User: A lone histidine sits among the many greasy side chains of this site on an EthD family reductase from Alkalihalobacterium. How might a nanobody fit there?

The target: MAKLLVVYDQPTNKEGFDAHYFGTHIPLAEKLPNVKSVQANRVLGVQNSDLNPYLVVQIEFDNMEELNQNMGSPQGKELTADGKNLMEFISKPPTIMIVD

The starting nanobody: QVQLVESGGGLVQAGGSLRLSCAVSGRTEFVYAYGWFRQAPGKEREFVAGINWLIPETYVADSAKGRFTISRDNAKNSVYLQMDSLKPEDTALYYCAADIGFFTFALNEEDEYDYWGQGTQVTVSS

In silico complex, binder last:
């Protein structure tokens, strides 16, 4: 099992970020051909951290091979290309991790 | 915006070595991957090597495996291509490229890269 874990810090434009993320970005993520799940959760609290997180997104795949194939697919390219559109609403890039 | 300036090209005899450098400036915190591409006269631009930090391994085209190594120096905001055992068929204009966005797993695909340098010429004589 392999998961993409993506953490967005507080946006500079919350309303614009939410409108684009949930209106365009999430639907693109849901089109990935062999994804197990897509979850996006707002951060309700943080302890023992200097991070200022806003949204945690998790995309689950069967394994690393499926992760690579999905992200390299036409749908995956469309998703990552759309990620660039979010840059106008954030001041720093999200933290991205691959976890089991 | 990201700006890329290549250097280190030149004329070298077959079997020799060159180290290409790519100086990176601008909003480098949004760069998730770097790539080296090359274009020989009359040919399409082709992938040589790529690196990103999300997956710990580098990617090298079959024609360059065992001979070329891509690396990055964060302190110097620089990306390098070490080229060893050079052959005349390595003669080309070499480009450094950067992918801004969240990440890509298609490091060998030219259209995944948003910013490109002007290129540095490598000429390998026999």
């Amino acid at each position: 099992m392999a998961k993409l874990l993506v953490v967005y810090d507080q946006p500079t434009n919350k309303e614009g970020f939410d409108a684009h993320y949930f209106g365009t970005h999430i639907p693109l993520a849901e089109k990935l051909p062999n994804v197990k799940s897509v979850q996006a959760n707002r951060v309700l609290g943080v302890q023992n951290s200097d991070l200022n997180p806003y949204l945690v997104v998790q995309i689950e795949f069967d394994n690393m091979e499926e992760l690579n194939q999905n992200m390299g697919s036409p749908q995956g390219k469309e998703l990552t290309a759309d990620g660039k559109n979010l840059m106008e609403f954030i001041s720093k890039p999200p933290t991205i991790m691959i976890v089991d | 915006q990201v700006q890329l300036v290549e250097s280190g090209g030149g004329l070298v005899q077959a079997g020799g070595s060159l180290r290409l450098s790519c100086a990176v400036s601008g909003r480098t915190e949004f760069v998730y991957a770097y790539g080296w591409f090359r274009q020989a006269p009359g040919k399409e631009r082709e992938f040589v090597a790529g690196i990103n930090w999300l997956i710990p391994e580098t990617y090298v085209a079959d024609s360059a495996k065992g001979r070329f190594t891509i690396s990055r120096d964060n302190a110097k905001n620089s990306v390098y291509l070490q080229m060893d055992s050079l052959k005349p068929e390595d003669t080309a204009l070499y480009y450094c490229a950067a992918d801004i966005g969240f990440f890509t797993f298609a490091l060998n695909e030219e259209d995944e890269y948003d910013y490109w340098g002007q290129g540095t010429q490598v000429t390998v004589s026999s």

Expert: Every structure and binding outcome here is computed, not measured. The nanobody's CDR3 loop sets phenylalanines against the target's helices and strands, with acidic residues pairing with target Lys77 and Lys84. Swapped residues are always the nanobody's, and the residues they touch are the target's. Numbering runs sequentially along each chain, without an antibody scheme.

User: What about tyrosine 32 to glutamine in CDR1, with phenylalanine 103 to tyrosine and phenylalanine 105 to leucine in CDR3?

Expert: Tyr32 grazes Ile96, Phe103 sits against Leu4, Met71, Thr80 and Ile96, and Phe105 covers Leu67, Met71 and Ile98. This candidate is predicted to improve binding and becomes the current lead. Tyr103 adds Val6, Leu79 and a hydrogen bond to the histidine, His25. Leu105 keeps only Met71, Gln32 brushes Pro93, and nanobody Phe102 gains a backbone hydrogen bond with Thr80. Tyrosine plausibly suits a greasy pocket containing a polar partner, though no swap is isolated.

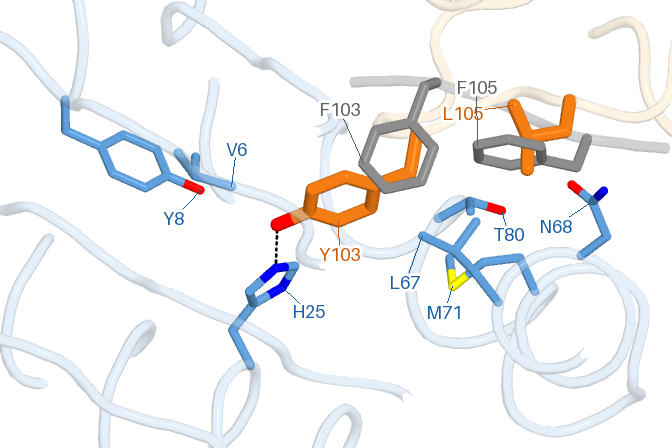
Phenylalanine 103 to tyrosine and phenylalanine 105 to leucine near His25 and Met71, with old side chains gray, new ones orange and target residues blue. In every panel, a dashed line is a polar contact in that particular model; only those that persist from model to model count as bonds in the text.

User: And isoleucine 55 to valine in CDR2, isoleucine 100 to phenylalanine and glycine 101 to aspartate?

Expert: Ile55 skims Met64 and Ile98, Ile100 rests on Lys84, and Gly101 grazes Thr80. The candidate is inferior by the score. It has no reliable placement, so crowding beside the target's helix is only a guess.

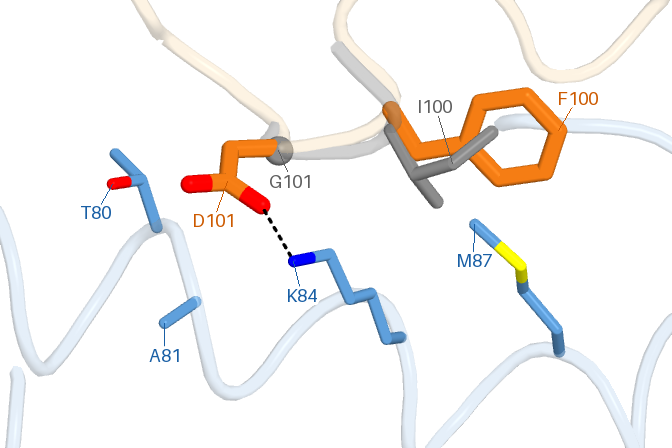
Isoleucine 100 to phenylalanine and glycine 101 to aspartate near Thr80 and Lys84.

User: Take isoleucine 55 to glutamate, isoleucine 100 to valine, tyrosine 103 to arginine and aspartate 114 to serine.

Expert: Ile55 skims Ile98, Tyr103 fills its pocket, and Ile100 and Asp114 touch Lys84, the latter through a salt bridge. The set is predicted to impair binding greatly, leaving the pose uncertain. Burying arginine among greasy residues is probably costly.

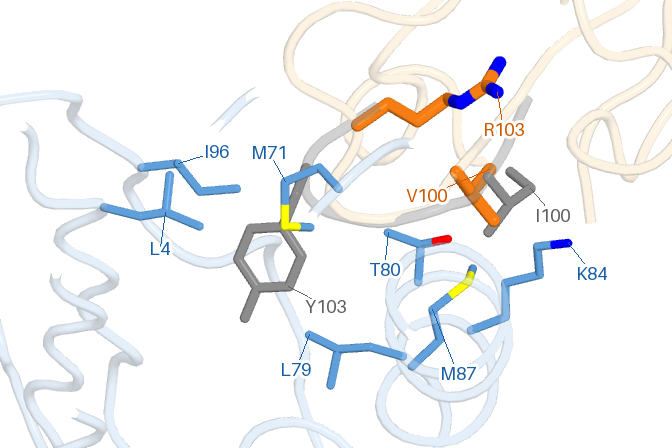
Tyrosine 103 to arginine and isoleucine 100 to valine near Leu4, Met71 and Lys84.

User: How about glutamate 29 to aspartate, isoleucine 100 to valine, phenylalanine 102 to leucine and leucine 107 to valine?

Expert: Glu29 touches Pro93, Ile100 touches Lys84, and Phe102 lies against Gly83, Leu86, Pro94 and Ile96. Leu107 has no stable partner. Superior by the score, this becomes the current lead. Asp29 keeps Pro93, Val100 adds Met87, Leu102 gives up only Leu86, and Val107 stays free. Nanobody Arg27 gains a hydrogen bond to Ile90's backbone. Smaller hydrophobic side chains may let the loops settle closer.

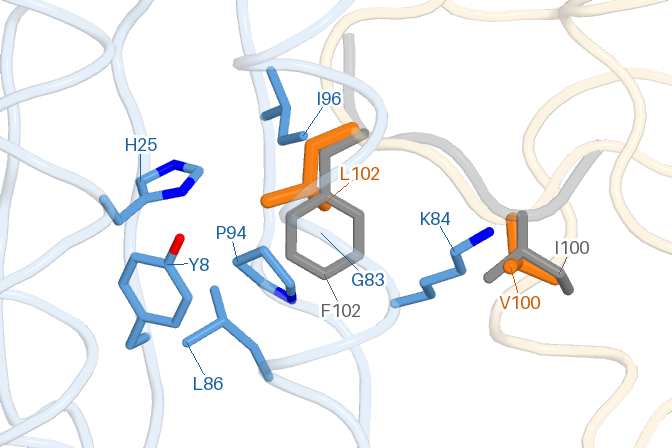
Phenylalanine 102 to leucine and isoleucine 100 to valine near Gly83, Lys84 and Pro94.

User: What follows from aspartate 29 to serine, phenylalanine 30 to leucine and glutamate 112 to asparagine?

Expert: Asp29 touches Pro93, Phe30 spans Met87 and the loop from Ile90 to Pro93, and Glu112 grazes Lys77 and Thr80. The result is far inferior by the score. Leu30 reaches only Met87 and Pro93, Ser29 and Asn112 make glancing contacts, and nanobody Arg27 loses its bond to Ile90. The target loop seems to need a broad ring across it.

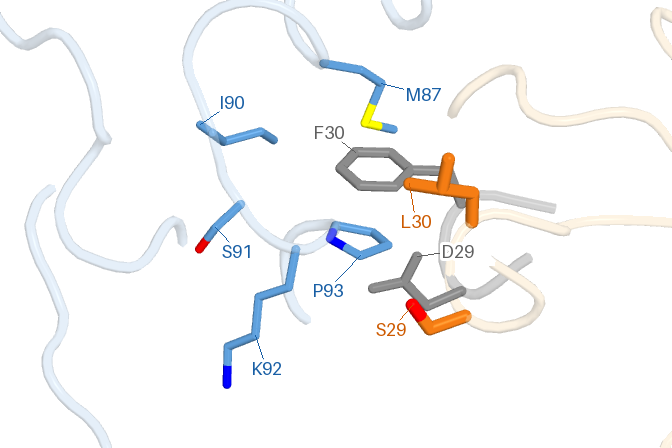
Phenylalanine 30 to leucine and aspartate 29 to serine near Met87 and Pro93.

User: Consider leucine 54 to valine, tyrosine 103 to phenylalanine and leucine 105 to tryptophan.

Expert: Leu54 covers Ile96 and Ile98, Tyr103 bonds to His25, and Leu105 touches Asn68 and Met71. These swaps are predicted to impair binding. Trp105 spreads onto Met64, Leu67 and Ile98, but Val54 only brushes Ile98, and Phe103 retains just Met71 and Ile96. Extra surface apparently fails to compensate for looser anchoring.

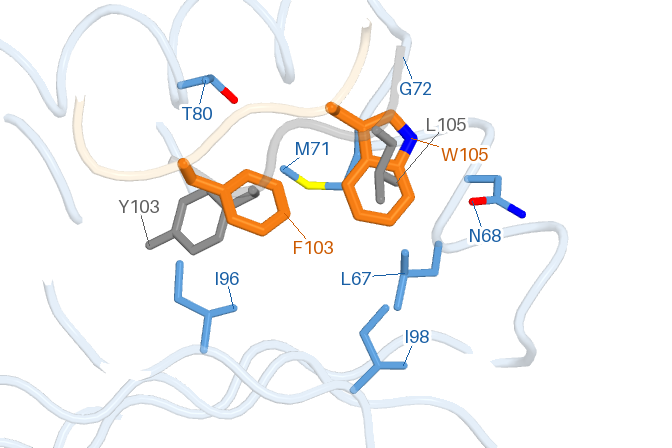
Tyrosine 103 to phenylalanine and leucine 105 to tryptophan near Met71 and Ile96.

User: And phenylalanine 30 to valine, leucine 54 to aspartate, leucine 102 to serine and leucine 105 to serine?

Expert: The old residues cover the Pro93 loop, Ile98, Pro94 and Met71, respectively. The candidate is much inferior by the score, with no trustworthy pose. Small or polar replacements likely strip away too much hydrophobic contact.

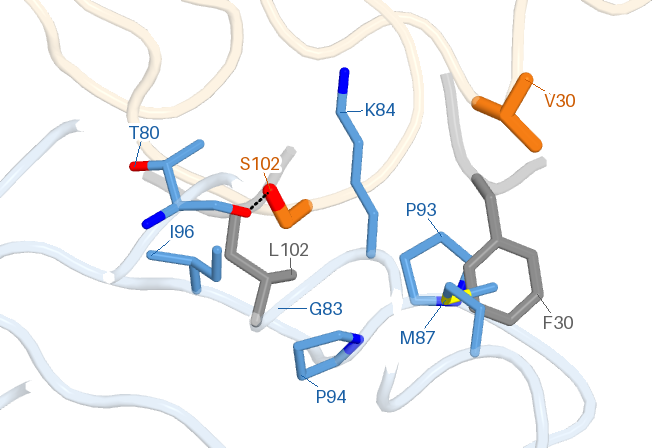
Leucine 102 to serine and phenylalanine 30 to valine near Gly83, Pro93 and Pro94.

User: What of arginine 27 to serine, aspartate 29 to threonine, phenylalanine 30 to tryptophan and aspartate 114 to serine?

Expert: Arg27 bonds to the backbone of Met87 and Ile90, Asp29 and Phe30 lie on the Pro93 loop, and Asp114 pairs with Lys84. The combination is predicted to impair binding. Trp30 preserves the ring's contacts, but Ser27 makes none, and Thr29 and Ser114 only graze their partners. The lost polar links are likelier culprits than the larger ring.

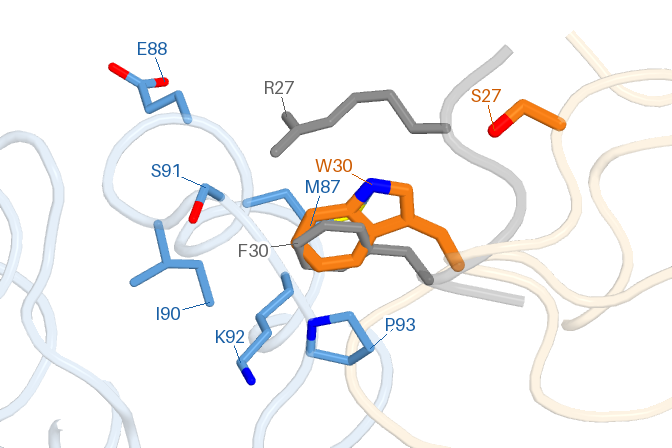
Phenylalanine 30 to tryptophan and arginine 27 to serine near Met87 and Ile90.

User: Suppose alanine 33 to valine, leucine 102 to phenylalanine, tyrosine 103 to phenylalanine and glutamate 109 to proline.

Expert: Ala33 has no steady partner, Leu102 lies against Gly83 and Pro94, Tyr103 bonds to His25, and Glu109 pairs with Lys77. By the score this is far inferior, and its placement is unresolved. Both phenylalanines fit in the starting design, so the lost salt bridge or a distorted loop may contribute.

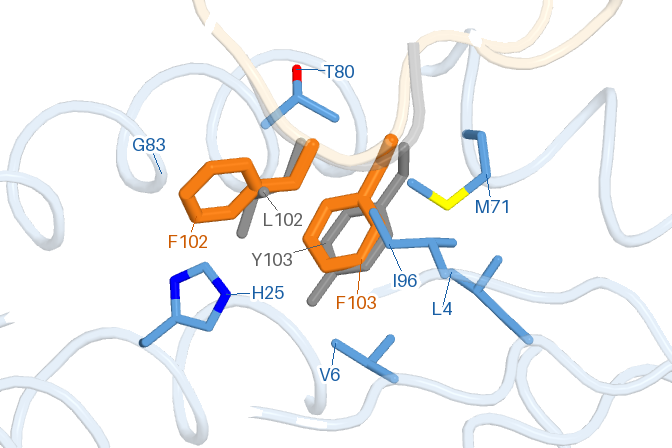
Tyrosine 103 to phenylalanine and leucine 102 to phenylalanine near His25 and Gly83.

User: How do leucine 54 to isoleucine, isoleucine 55 to glycine, glycine 101 to serine and leucine 102 to methionine fare?

Expert: Leu54 and Ile55 share Ile98, Gly101 grazes Thr80, and Leu102 touches Gly83, Pro94 and Ile96. Together the swaps are predicted to impair binding sharply. Ser101 settles on Thr80 and Met102 trades Ile96 for Tyr8, but Ile54 merely skims Ile98 and Gly55 touches nothing. CDR2's weakened hold on that strand may be responsible.

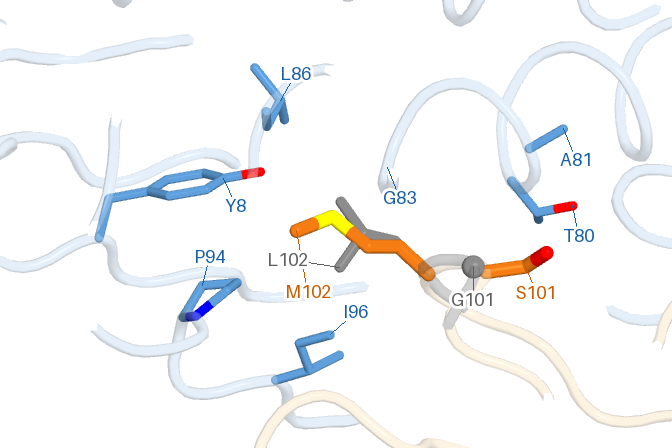
Leucine 102 to methionine and glycine 101 to serine near Tyr8 and Thr80.

User: And glutamate 57 to lysine in CDR2, with alanine 106 to threonine, glutamate 110 to alanine and aspartate 111 to glutamate in CDR3?

Expert: None of the old residues touches the target consistently. The candidate is predicted to improve binding and takes over as the current lead. The new residues make no stable contacts either. Nanobody Leu102 gains another hydrogen bond to Thr80, while Tyr103 loses its contact there. The contacts don't really explain the gain; loop shape or reduced negative charge might.

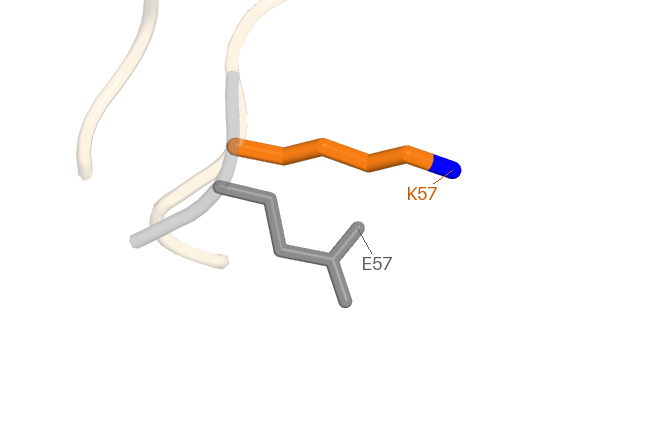
Glutamate 57 to lysine, with no target residue near enough to draw.

User: What about isoleucine 55 to arginine, valine 100 to isoleucine, tyrosine 103 to leucine and aspartate 114 to isoleucine?

Expert: Ile55 touches Ile98, Val100 and Asp114 meet Lys84, and Tyr103 reaches His25. This is far inferior by the score, and no dependable pose emerges. Leucine lacks tyrosine's reach and hydroxyl, which may leave the pocket unsatisfied.

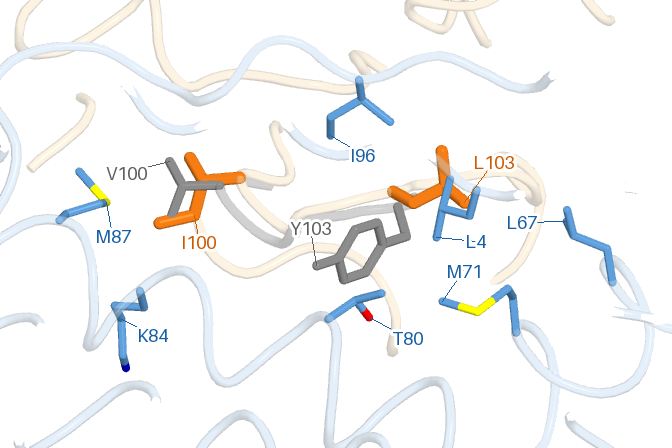
Tyrosine 103 to leucine and valine 100 to isoleucine near Leu4, Met71 and Lys84.

User: Take arginine 27 to proline, isoleucine 55 to aspartate, leucine 102 to proline and aspartate 114 to threonine.

Expert: Arg27 holds Met87 and Ile90, Ile55 touches Ile98, Leu102 bonds through its backbone to Thr80, and Asp114 meets Lys84. The swaps are predicted to impair binding severely. The pose shifts, Pro27 and Asp55 lose contact, and Thr114 only brushes Lys84. Pro102 keeps Gly83 and Pro94 but loses the Thr80 bonds, probably because proline has no backbone NH to donate.

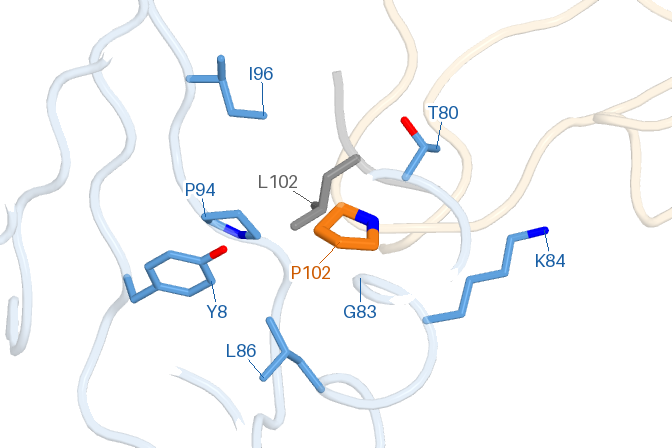
Leucine 102 to proline near Thr80, Gly83 and Pro94.

User: And leucine 54 to glutamate, valine 100 to threonine, leucine 102 to isoleucine and glutamate 112 to aspartate?

Expert: Leu54 covers Ile96 and Ile98, Val100 touches Lys84 and Met87, Leu102 bonds to Thr80, and Glu112 meets Lys77. The candidate comes out far inferior by the score. Thr100 gains a backbone bond to Lys84, but Glu54 disengages, Asp112 leaves Lys77, and Ile102 reaches Tyr8 while losing Thr80. Charge seems ill suited to the greasy strand, and branching at 102 may disturb the backbone.

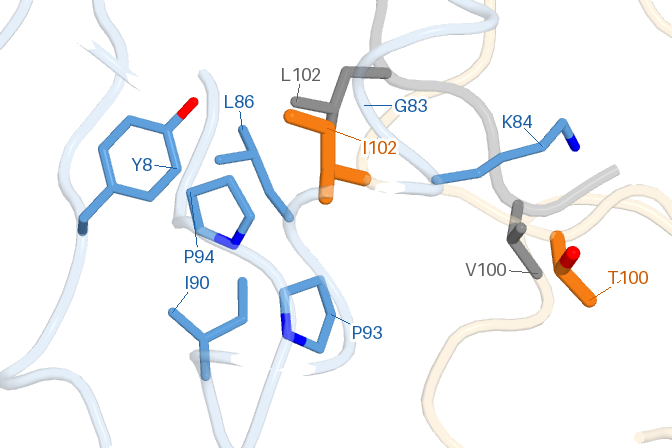
Leucine 102 to isoleucine and valine 100 to threonine near Tyr8, Gly83 and Lys84.

User: How about arginine 27 to leucine, isoleucine 55 to threonine and tyrosine 115 to alanine?

Expert: Arg27 bonds to Met87 and Ile90, Ile55 touches Ile98, and Tyr115 grazes Lys84. The trio is predicted to impair binding heavily. All three replacements lose contact, and nanobody Leu102 loses its Thr80 bonds. Leucine cannot donate arginine's side-chain hydrogen bonds, which may loosen that edge of the interface.

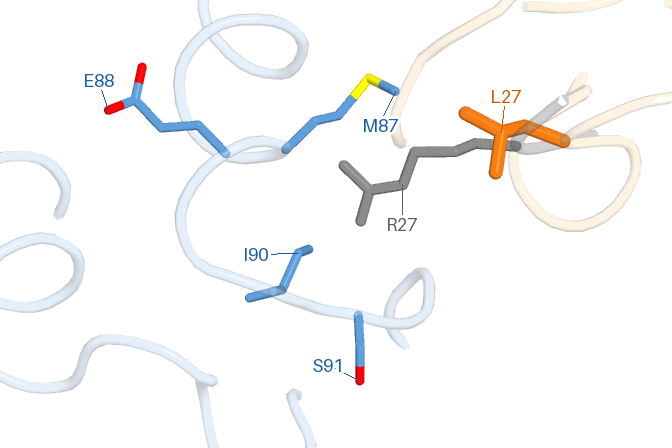
Arginine 27 to leucine near Met87 and Ile90.

User: Consider leucine 54 to methionine, valine 100 to glutamate, leucine 102 to arginine and leucine 105 to tryptophan.

Expert: Leu54 covers Ile96 and Ile98, Val100 meets Lys84 and Met87, Leu102 touches Gly83, Pro94 and Ile96, and Leu105 touches Met71. The score puts this as far inferior. The nanobody shifts: Met54 disengages, Glu100 keeps only Met87, Arg102 moves to Ala81, and Trp105 adds Leu4, Leu67 and Thr80. Arginine likely avoids leucine's hydrophobic seat.

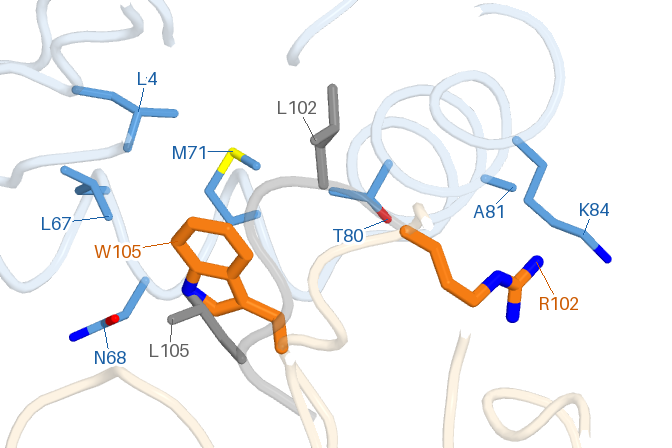
Leucine 102 to arginine and leucine 105 to tryptophan near Met71 and Ala81.

User: What of alanine 33 to isoleucine, isoleucine 55 to leucine and leucine 105 to isoleucine?

Expert: Ala33 has no steady partner, Ile55 touches Ile98, and Leu105 touches Met71. These are predicted to impair binding. Ile33 stays free and Ile105 keeps Met71, but Leu55 only skims Met64, Asn68 and Ile98, and nanobody Leu102 loses Ile96 and one Thr80 bond. Shape appears to matter even among similarly greasy residues.

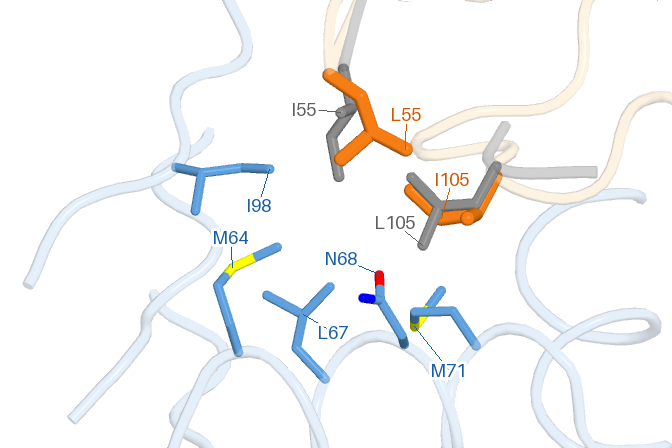
Leucine 105 to isoleucine and isoleucine 55 to leucine near Met71 and Ile98.

User: And aspartate 29 to serine, valine 100 to alanine, tyrosine 103 to threonine and tyrosine 115 to glycine?

Expert: Asp29 touches Pro93, Val100 meets Lys84 and Met87, Tyr103 reaches His25, and Tyr115 grazes Lys84. The candidate is far inferior by the score and cannot be placed with confidence. Threonine has a hydroxyl but is presumably too short to fill the pocket.

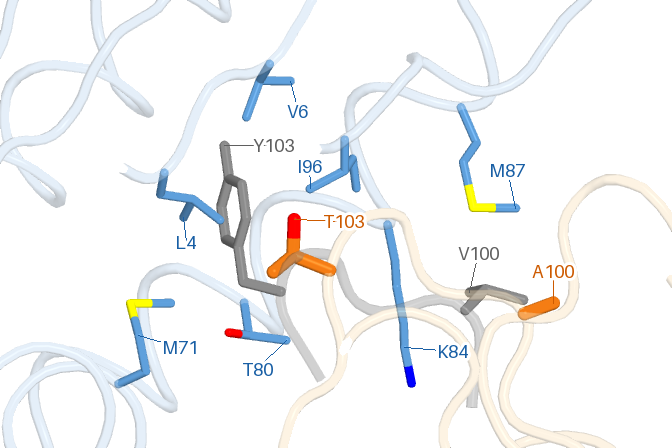
Tyrosine 103 to threonine and valine 100 to alanine near Val6, Met71 and Met87.

User: Which design is best overall, and what does this target want?

Expert: The best carries all the swaps from the first, fourth and eleventh candidates. It is far superior to the start by the score, though its predicted interface is only moderately confident.

Its sequence: QVQLVESGGGLVQAGGSLRLSCAVSGRTDFVQAYGWFRQAPGKEREFVAGINWLIPKTYVADSAKGRFTISRDNAKNSVYLQMDSLKPEDTALYYCAADVGLYTLTVNEAEEYDYWGQGTQVTVSS

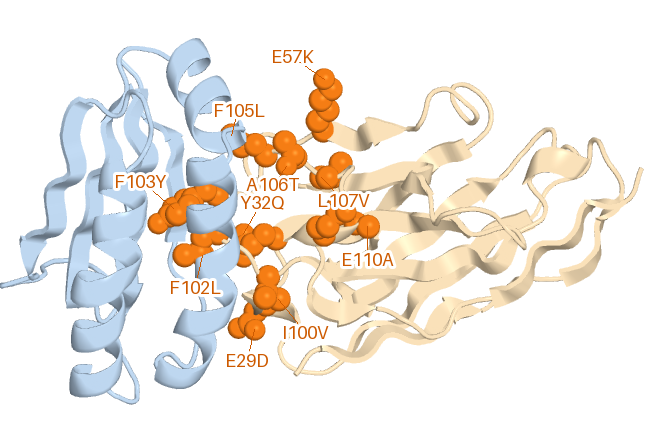
The final complex, with the target pale blue, the nanobody pale orange and side chains differing from the start as orange spheres.

Since the swaps come in groups, individual preferences remain inferences. The predictions favor tyrosine at nanobody position 103, filling the greasy pocket and bonding to target His25, and leucine at 102, with its backbone bonded to target Thr80. Around them they favor compact hydrophobic residues: Val100 against target Met87, Leu105 against Met71, and Leu54 and Ile55 over the strand bearing Ile96 and Ile98. In CDR1, they favor an aromatic ring at 30 across the target's Pro93 loop and arginine at 27 for backbone hydrogen bonds, while acidic CDR3 residues face target Lys77 and Lys84. They disfavor charged or tiny side chains at the hydrophobic positions, proline at 102, and added bulk at the expense of these anchors.